The target is the HTH araC/xylS-type domain of the F1 operon positive regulatory protein from Yersinia pestis.

Target sequence: NSIIQYIEENLESKFINIDCLVLYSGFSRRYLQISFKEYVGMPIGTYIRVRRASRAAALLRLTRLTIIEISAKLFYDSQQTFTREFKKIFGYTPRQYRMI

Starting minibinder sequence: SILERFIKKSDKKLKKAKKKKGDNLEELKRVARKYLFTVIAFGEPFGIGLESPSEALEKLEEEATSRESAIKIAEKERKKAREVLEKQKELAQ

Structure prediction before any mutation:
Amino acid sequence: NSIIQYIEENLESKFINIDCLVLYSGFSRRYLQISFKEYVGMPIGTYIRVRRASRAAALLRLTRLTIIEISAKLFYDSQQTFTREFKKIFGYTPRQYRMI
Amino acid sequence: SILERFIKKSDKKLKKAKKKKGDNLEELKRVARKYLFTVIAFGEPFGIGLESPSEALEKLEEEATSRESAIKIAEKERKKAREVLEKQKELAQ
Repeated sequence: NSIIQYIEENLESKFINIDCLVLYSGFSRRYLQISFKEYVGMPIGTYIRVRRASRAAALLRLTRLTIIEISAKLFYDSQQTFTREFKKIFGYTPRQYRMI
Repeated sequence: SILERFIKKSDKKLKKAKKKKGDNLEELKRVARKYLFTVIAFGEPFGIGLESPSEALEKLEEEATSRESAIKIAEKERKKAREVLEKQKELAQ
């Protein structure tokens, strides 16, 4: 599936949202949302947010990058947004997660 | 949690699909795929599901050629998804 591959290849290359995927694929927003959820089993926005947070979690464990650097690397709007989104998904702030 | 919710939904679908008589290969493949992508989405921090999504999906399509093999693959991916959930729960403690 080219959408899934595109997301995977670009987590650290640019900000990914549904509009990027509409442009990349040529499919309508509604068709992408419906077909992605049917095929993958979760909404496309949820998949992107979780996948980005999971990559952040891997970077927290495997590198010495700062929280600010990881937030920028994965194109979060701010460190505050990164912290809020990460905690929502994993139950810890990025700083807490790294200390475990 | 989001992860637990996706796993529970897939568990319900798997239980129903395993009870059906007759050949429901495509239904079983869809369930296996839902577990697979749950593992791909959540598993990286724990070293689970590290294959590329394209490679993992291709492998699923090649191996799930019968009702029995599709069930085996769905059960394998379910086990991985539950492992990811358990590791998340360990962090929360």

All structures and binding outcomes here are computed predictions, not laboratory measurements.

## Mutant 1: L91W

The L91W variant shows essentially unchanged predicted binding, so the starting design stays. Leu91, on the binder's fourth helix, rests against the target's Tyr92, Tyr97 and Ile100. Tryptophan keeps those neighbors but loses a backbone hydrogen bond to Tyr92, and its extra bulk seems to buy nothing.

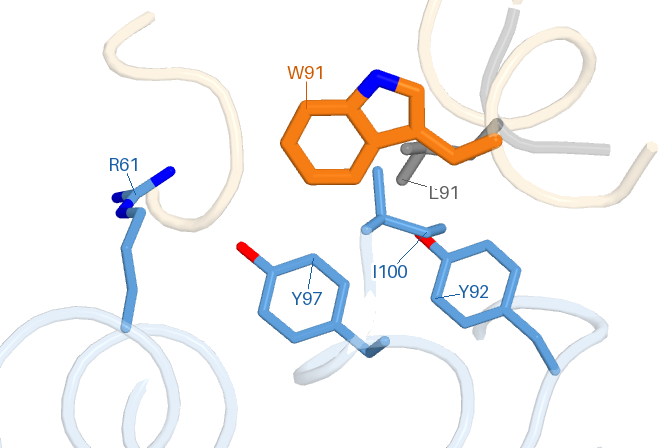
L91W near target Tyr92, Tyr97 and Ile100, with the old side chain in gray, the new one in orange and target residues in blue. Here and below, any dashes link polar atoms that lie close in one sampled model; the text goes by what most predictions agree on, which may be fewer bonds.

## Mutant 2: E44D

What is modeled here is E44D, and it appears to impair binding. Glu44, on the binder's second helix, forms salt bridges with the target's Arg51 and Arg55. Aspartate keeps the Arg51 bridge but gives up Arg55 and Ala58, settling against target Ser54. The charge is the same, so the shorter reach is the likely problem.

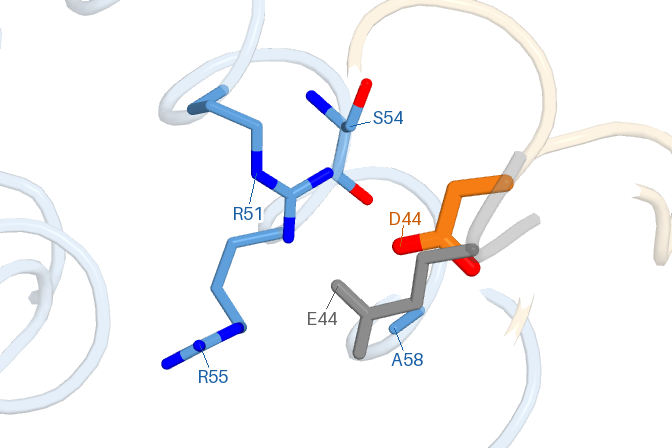
E44D with target Arg51, Ser54, Arg55 and Ala58.

## Mutant 3: A41W, E44Y, F46Q

Binding is evaluated for A41W, E44Y and F46Q, which together hurt it badly in the prediction. Binder Ala41 normally nestles against the target's Met42, Tyr47 and Val50, while binder Phe46, in a loop, only grazes Arg61 and Tyr97. The mutant cannot be placed reliably on the target. Crowding at 41 and the lost charge at 44 are plausible causes, but neither is isolated.

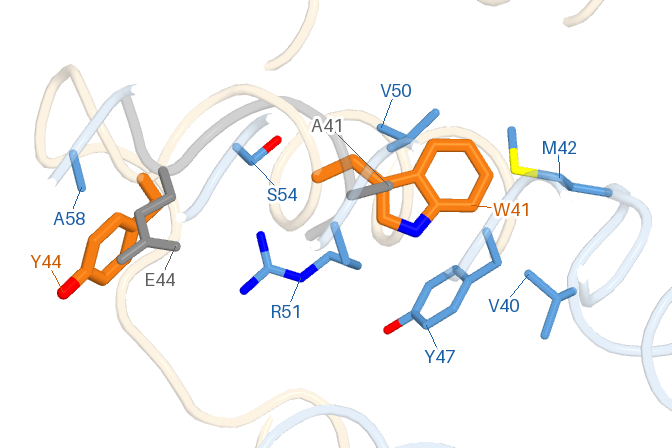
A41W and E44Y with target Met42, Tyr47, Val50 and Arg51.

## Mutant 4: E44L, P45G, Q88E

Introduced together, E44L, P45G and Q88E are a large setback for predicted binding. Leu44 still touches target Ala58 but cannot form salt bridges. In the binder's loop, Gly45 trades proline's packing against target Ser54, Ala57 and Phe90 for a backbone hydrogen bond to Tyr97. On the fourth helix, Glu88 loses glutamine's contact with Phe90. Any of these losses could contribute.

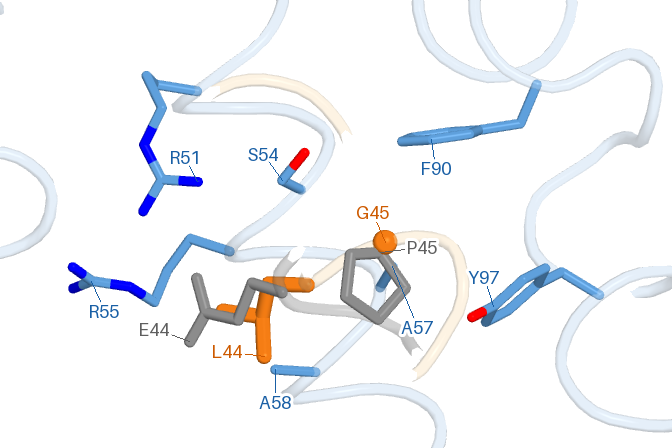
E44L and P45G with target Arg51, Arg55, Phe90 and Tyr97.

## Mutant 5: A41M

Following A41M, the binder is predicted to hold the target less tightly. Methionine meets the same target residues as alanine, but elsewhere binder Phe6 loses the target's Pro43 and Thr46, and binder Arg33 loses its hydrogen bond to target Tyr39. The longer side chain may fit only by nudging the rest of the binder out of place.

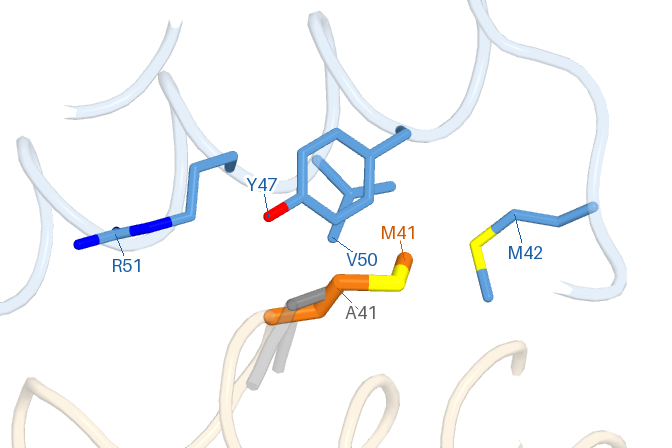
A41M with target Met42, Tyr47, Val50 and Arg51.

## Mutant 6: K34Q

K34Q is expected to raise affinity, and this mutant becomes the best design so far. Like lysine, glutamine at this second-helix position hydrogen bonds to the backbone of target Glu38 and touches Gly41, but it also reaches Val40. A shorter, neutral side chain may lie more snugly along this stretch. Binder Arg30 also gains a salt bridge to Glu38, though that bridge appears in mutants that bring no benefit, too.

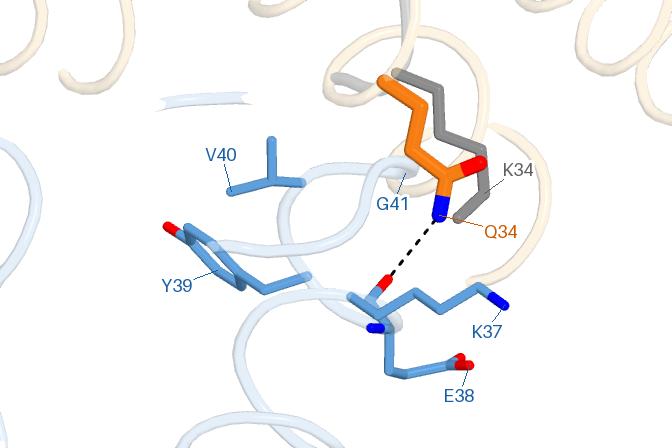
K34Q with target Glu38, Val40 and Gly41.

## Mutant 7: A41Y, S54T, L91W

The variant with A41Y, S54T and L91W shows sharply reduced predicted binding, with no dependable bound arrangement. Beforehand, the binder's own Ser54, on its third helix, only brushes target Gln5. Since L91W alone is neutral in the starting design, suspicion falls on the bulky tyrosine at 41, although the combination cannot prove it.

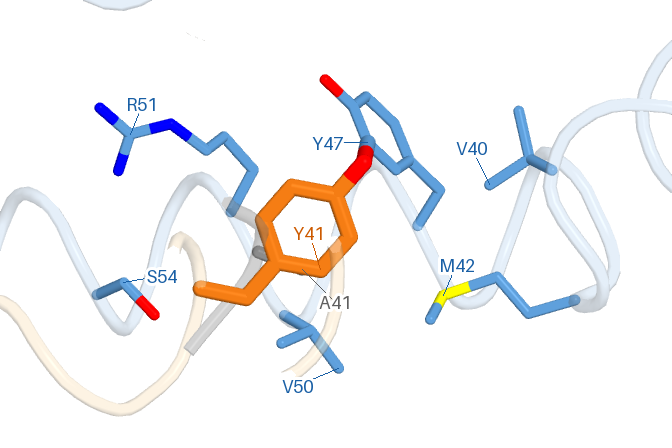
A41Y with target Met42, Tyr47, Val50 and Ser54.

## Mutant 8: R33V

The edit modeled here is R33V, which appears to enhance binding and joins K34Q in the best design so far. Arg33, on the binder's second helix, lies against target Tyr39 and hydrogen bonds to its backbone. Valine keeps only the packing, and binder Phe37 loses touch with that tyrosine. A compact hydrophobic group is a reasonable partner for an aromatic ring, but the contacts do not explain the gain.

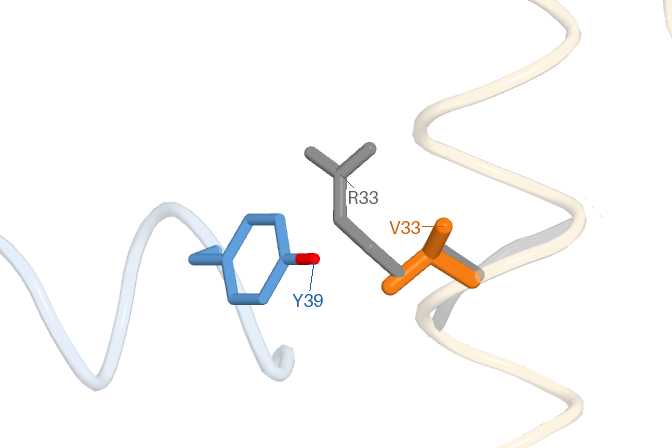
R33V with target Tyr39.

## Mutant 9: R30K

Binding is computed for R30K, which neither helps nor hurts and is not kept. In the best design so far, Arg30 on the second helix hardly reaches target Glu38, whereas lysine lies against it and forms a salt bridge. Such pairs often add little when water competes for both charges, which may be the case here.

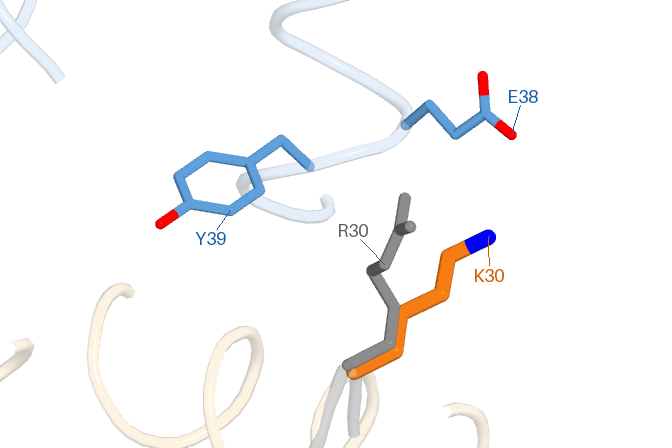
R30K with target Glu38 and Tyr39.

## Mutant 10: R30K, S54M, L91A

Introduced into this binder, R30K, S54M and L91A are a setback for predicted binding. Lys30 pairs with target Glu38, Met54 spreads over target Asn1, Ile4 and Gln5, and Ala91 touches target Tyr92 instead of Tyr97. Meanwhile, binder Glu44 stops packing against Arg55. R30K alone is neutral, so the cost probably comes from the other edits or from the combination.

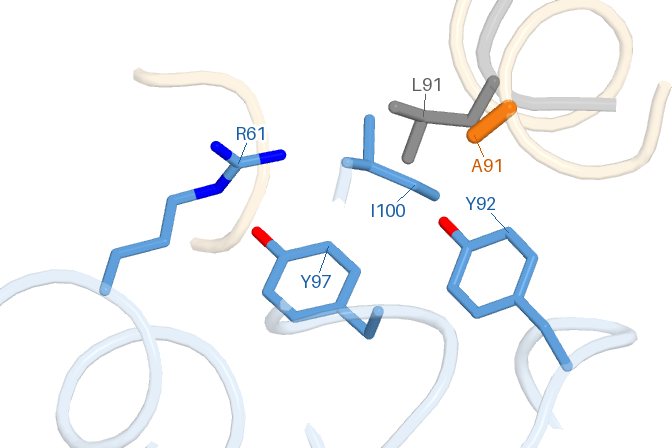
L91A with target Tyr92, Tyr97 and Ile100.

## Mutant 11: I2E, Q34H, I40V

Following I2E, Q34H and I40V, the binder is predicted to bind about as tightly as the best design so far, which stays in place. On the first helix, Glu2 gives up isoleucine's contact with target Ile89. On the second, His34 reproduces glutamine's contacts and Val40 settles against target Tyr47. The effects may be small, or may cancel.

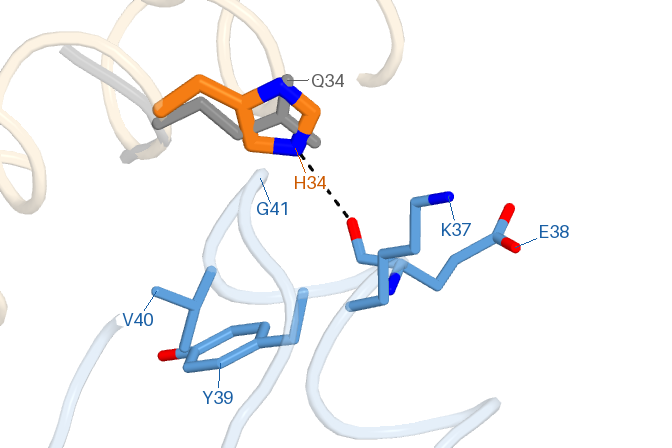
Q34H with target Glu38, Val40 and Gly41.

## Mutant 12: L91A

L91A alone is expected to leave affinity intact, and leucine is retained. Alanine again swaps target Tyr97 for Tyr92. With both alanine and tryptophan tolerated, size seems unimportant here. This also points to S54M, alone or in combination, as the likely liability in mutant 10.

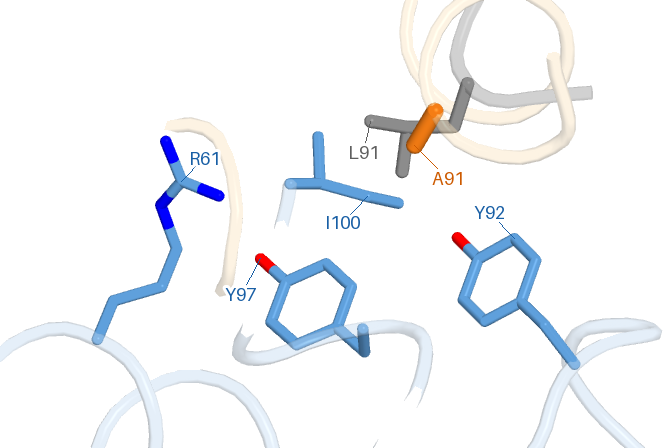
L91A with target Arg61, Tyr92, Tyr97 and Ile100.

## Mutant 13: S10Y, V33R, Q88R

The variant with S10Y, V33R and Q88R shows slightly improved predicted binding and becomes the best design so far. On the first helix, where serine has no lasting contact, Tyr10 leans on target Gly41 and hydrogen bonds to its backbone. Arg88 bonds to the backbone of target Ile89, where glutamine only skims Phe90. V33R undoes the earlier edit while keeping contact with target Tyr39. Longer side chains reaching the target's backbone may explain the gain, but no single edit can take the credit.

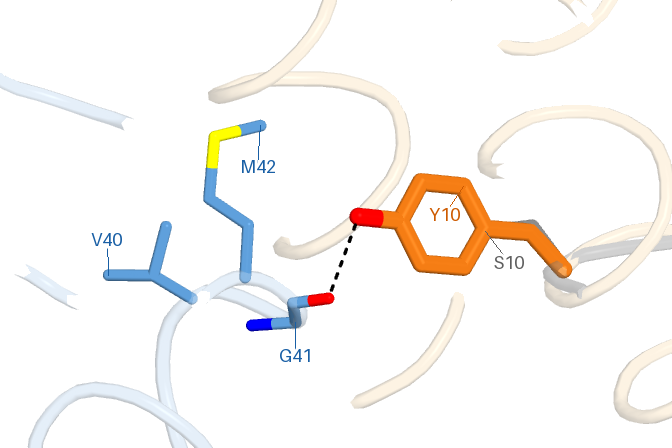
S10Y with target Val40, Gly41 and Met42.

## Mutant 14: Q34S, A41L, E44T

Modeled together, Q34S, A41L and E44T appear to impair binding severely. Ser34 replaces glutamine's contacts with a hydrogen bond to the backbone of target Val40. Leu41 touches more of the target than alanine but loses the backbone hydrogen bond to target Ser54. Thr44 bonds to that serine and forfeits the arginine salt bridges. The result fits a need for a small residue at 41 and glutamate at 44, without separating the effects.

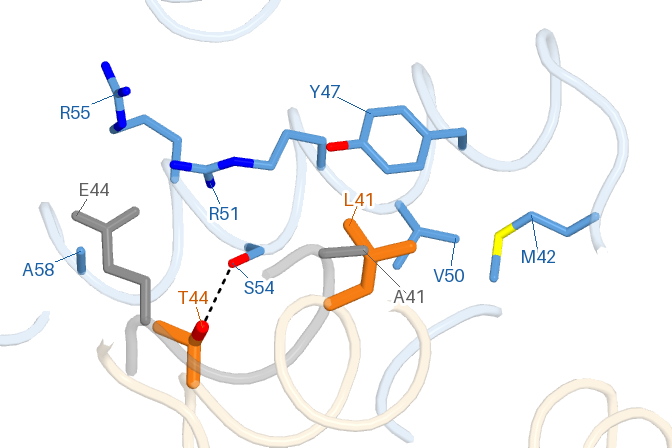
A41L and E44T with target Tyr47, Arg51, Ser54 and Arg55.

## Mutant 15: R30N, F37M, S52T

Binding is evaluated for R30N, F37M and S52T, which are predicted to hurt it. Asn30 reduces the salt bridge with target Glu38 to a hydrogen bond. On the second helix, Met37 keeps phenylalanine's contacts with target Ile4 and Val40 but exchanges Tyr39 for Tyr47, while Thr52, in a loop, finds no stable partner. Binder Glu44 also loses its bridge to Arg55. That loss or the missing aromatic ring could account for the decline.

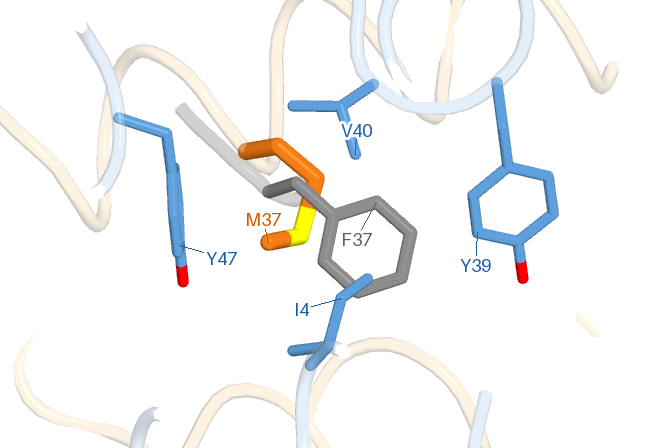
F37M with target Ile4, Tyr39, Val40 and Tyr47.

## What the predictions favor

The best design overall is mutant 13, which differs from the start by S10Y, K34Q and Q88R. It is predicted to bind far better than the starting design, and its interface is modeled with confidence.

Final sequence: SILERFIKKYDKKLKKAKKKKGDNLEELKRVARQYLFTVIAFGEPFGIGLESPSEALEKLEEEATSRESAIKIAEKERKKAREVLEKRKELAQ

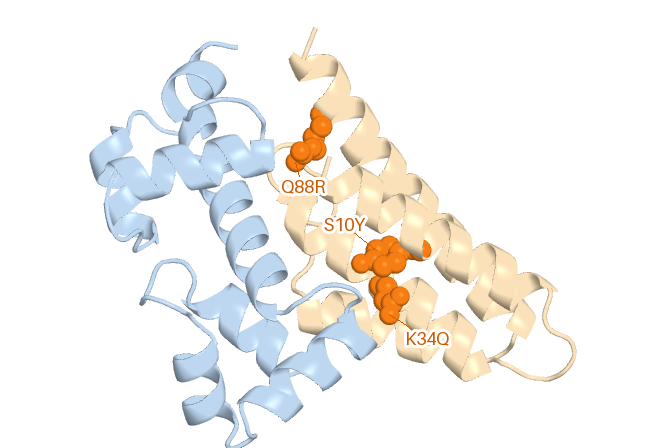
The final complex, with the target in pale blue, the binder in pale orange and side chains that differ from the start as orange spheres.

The predictions favor an interface built on the binder's second helix and the loop after it. At its heart are a small Ala41 against target Tyr47 and a Glu44 long enough to bridge Arg51 and Arg55. Phe37, against target Ile4, Tyr39 and Val40, and Pro45, against Ser54, Ala57 and Phe90, also look worth keeping, though both are changed only alongside other edits.

Around that core, the models favor side chains that hydrogen bond to the target's backbone: glutamine over lysine at 34 and, less certainly, tyrosine at 10 and arginine at 88. Position 91 tolerates a wide range of sizes, and position 30 accepts arginine or lysine. The changes to avoid, by these predictions, are enlarging residue 41 and shortening or neutralizing residue 44, even when the replacement picks up new contacts.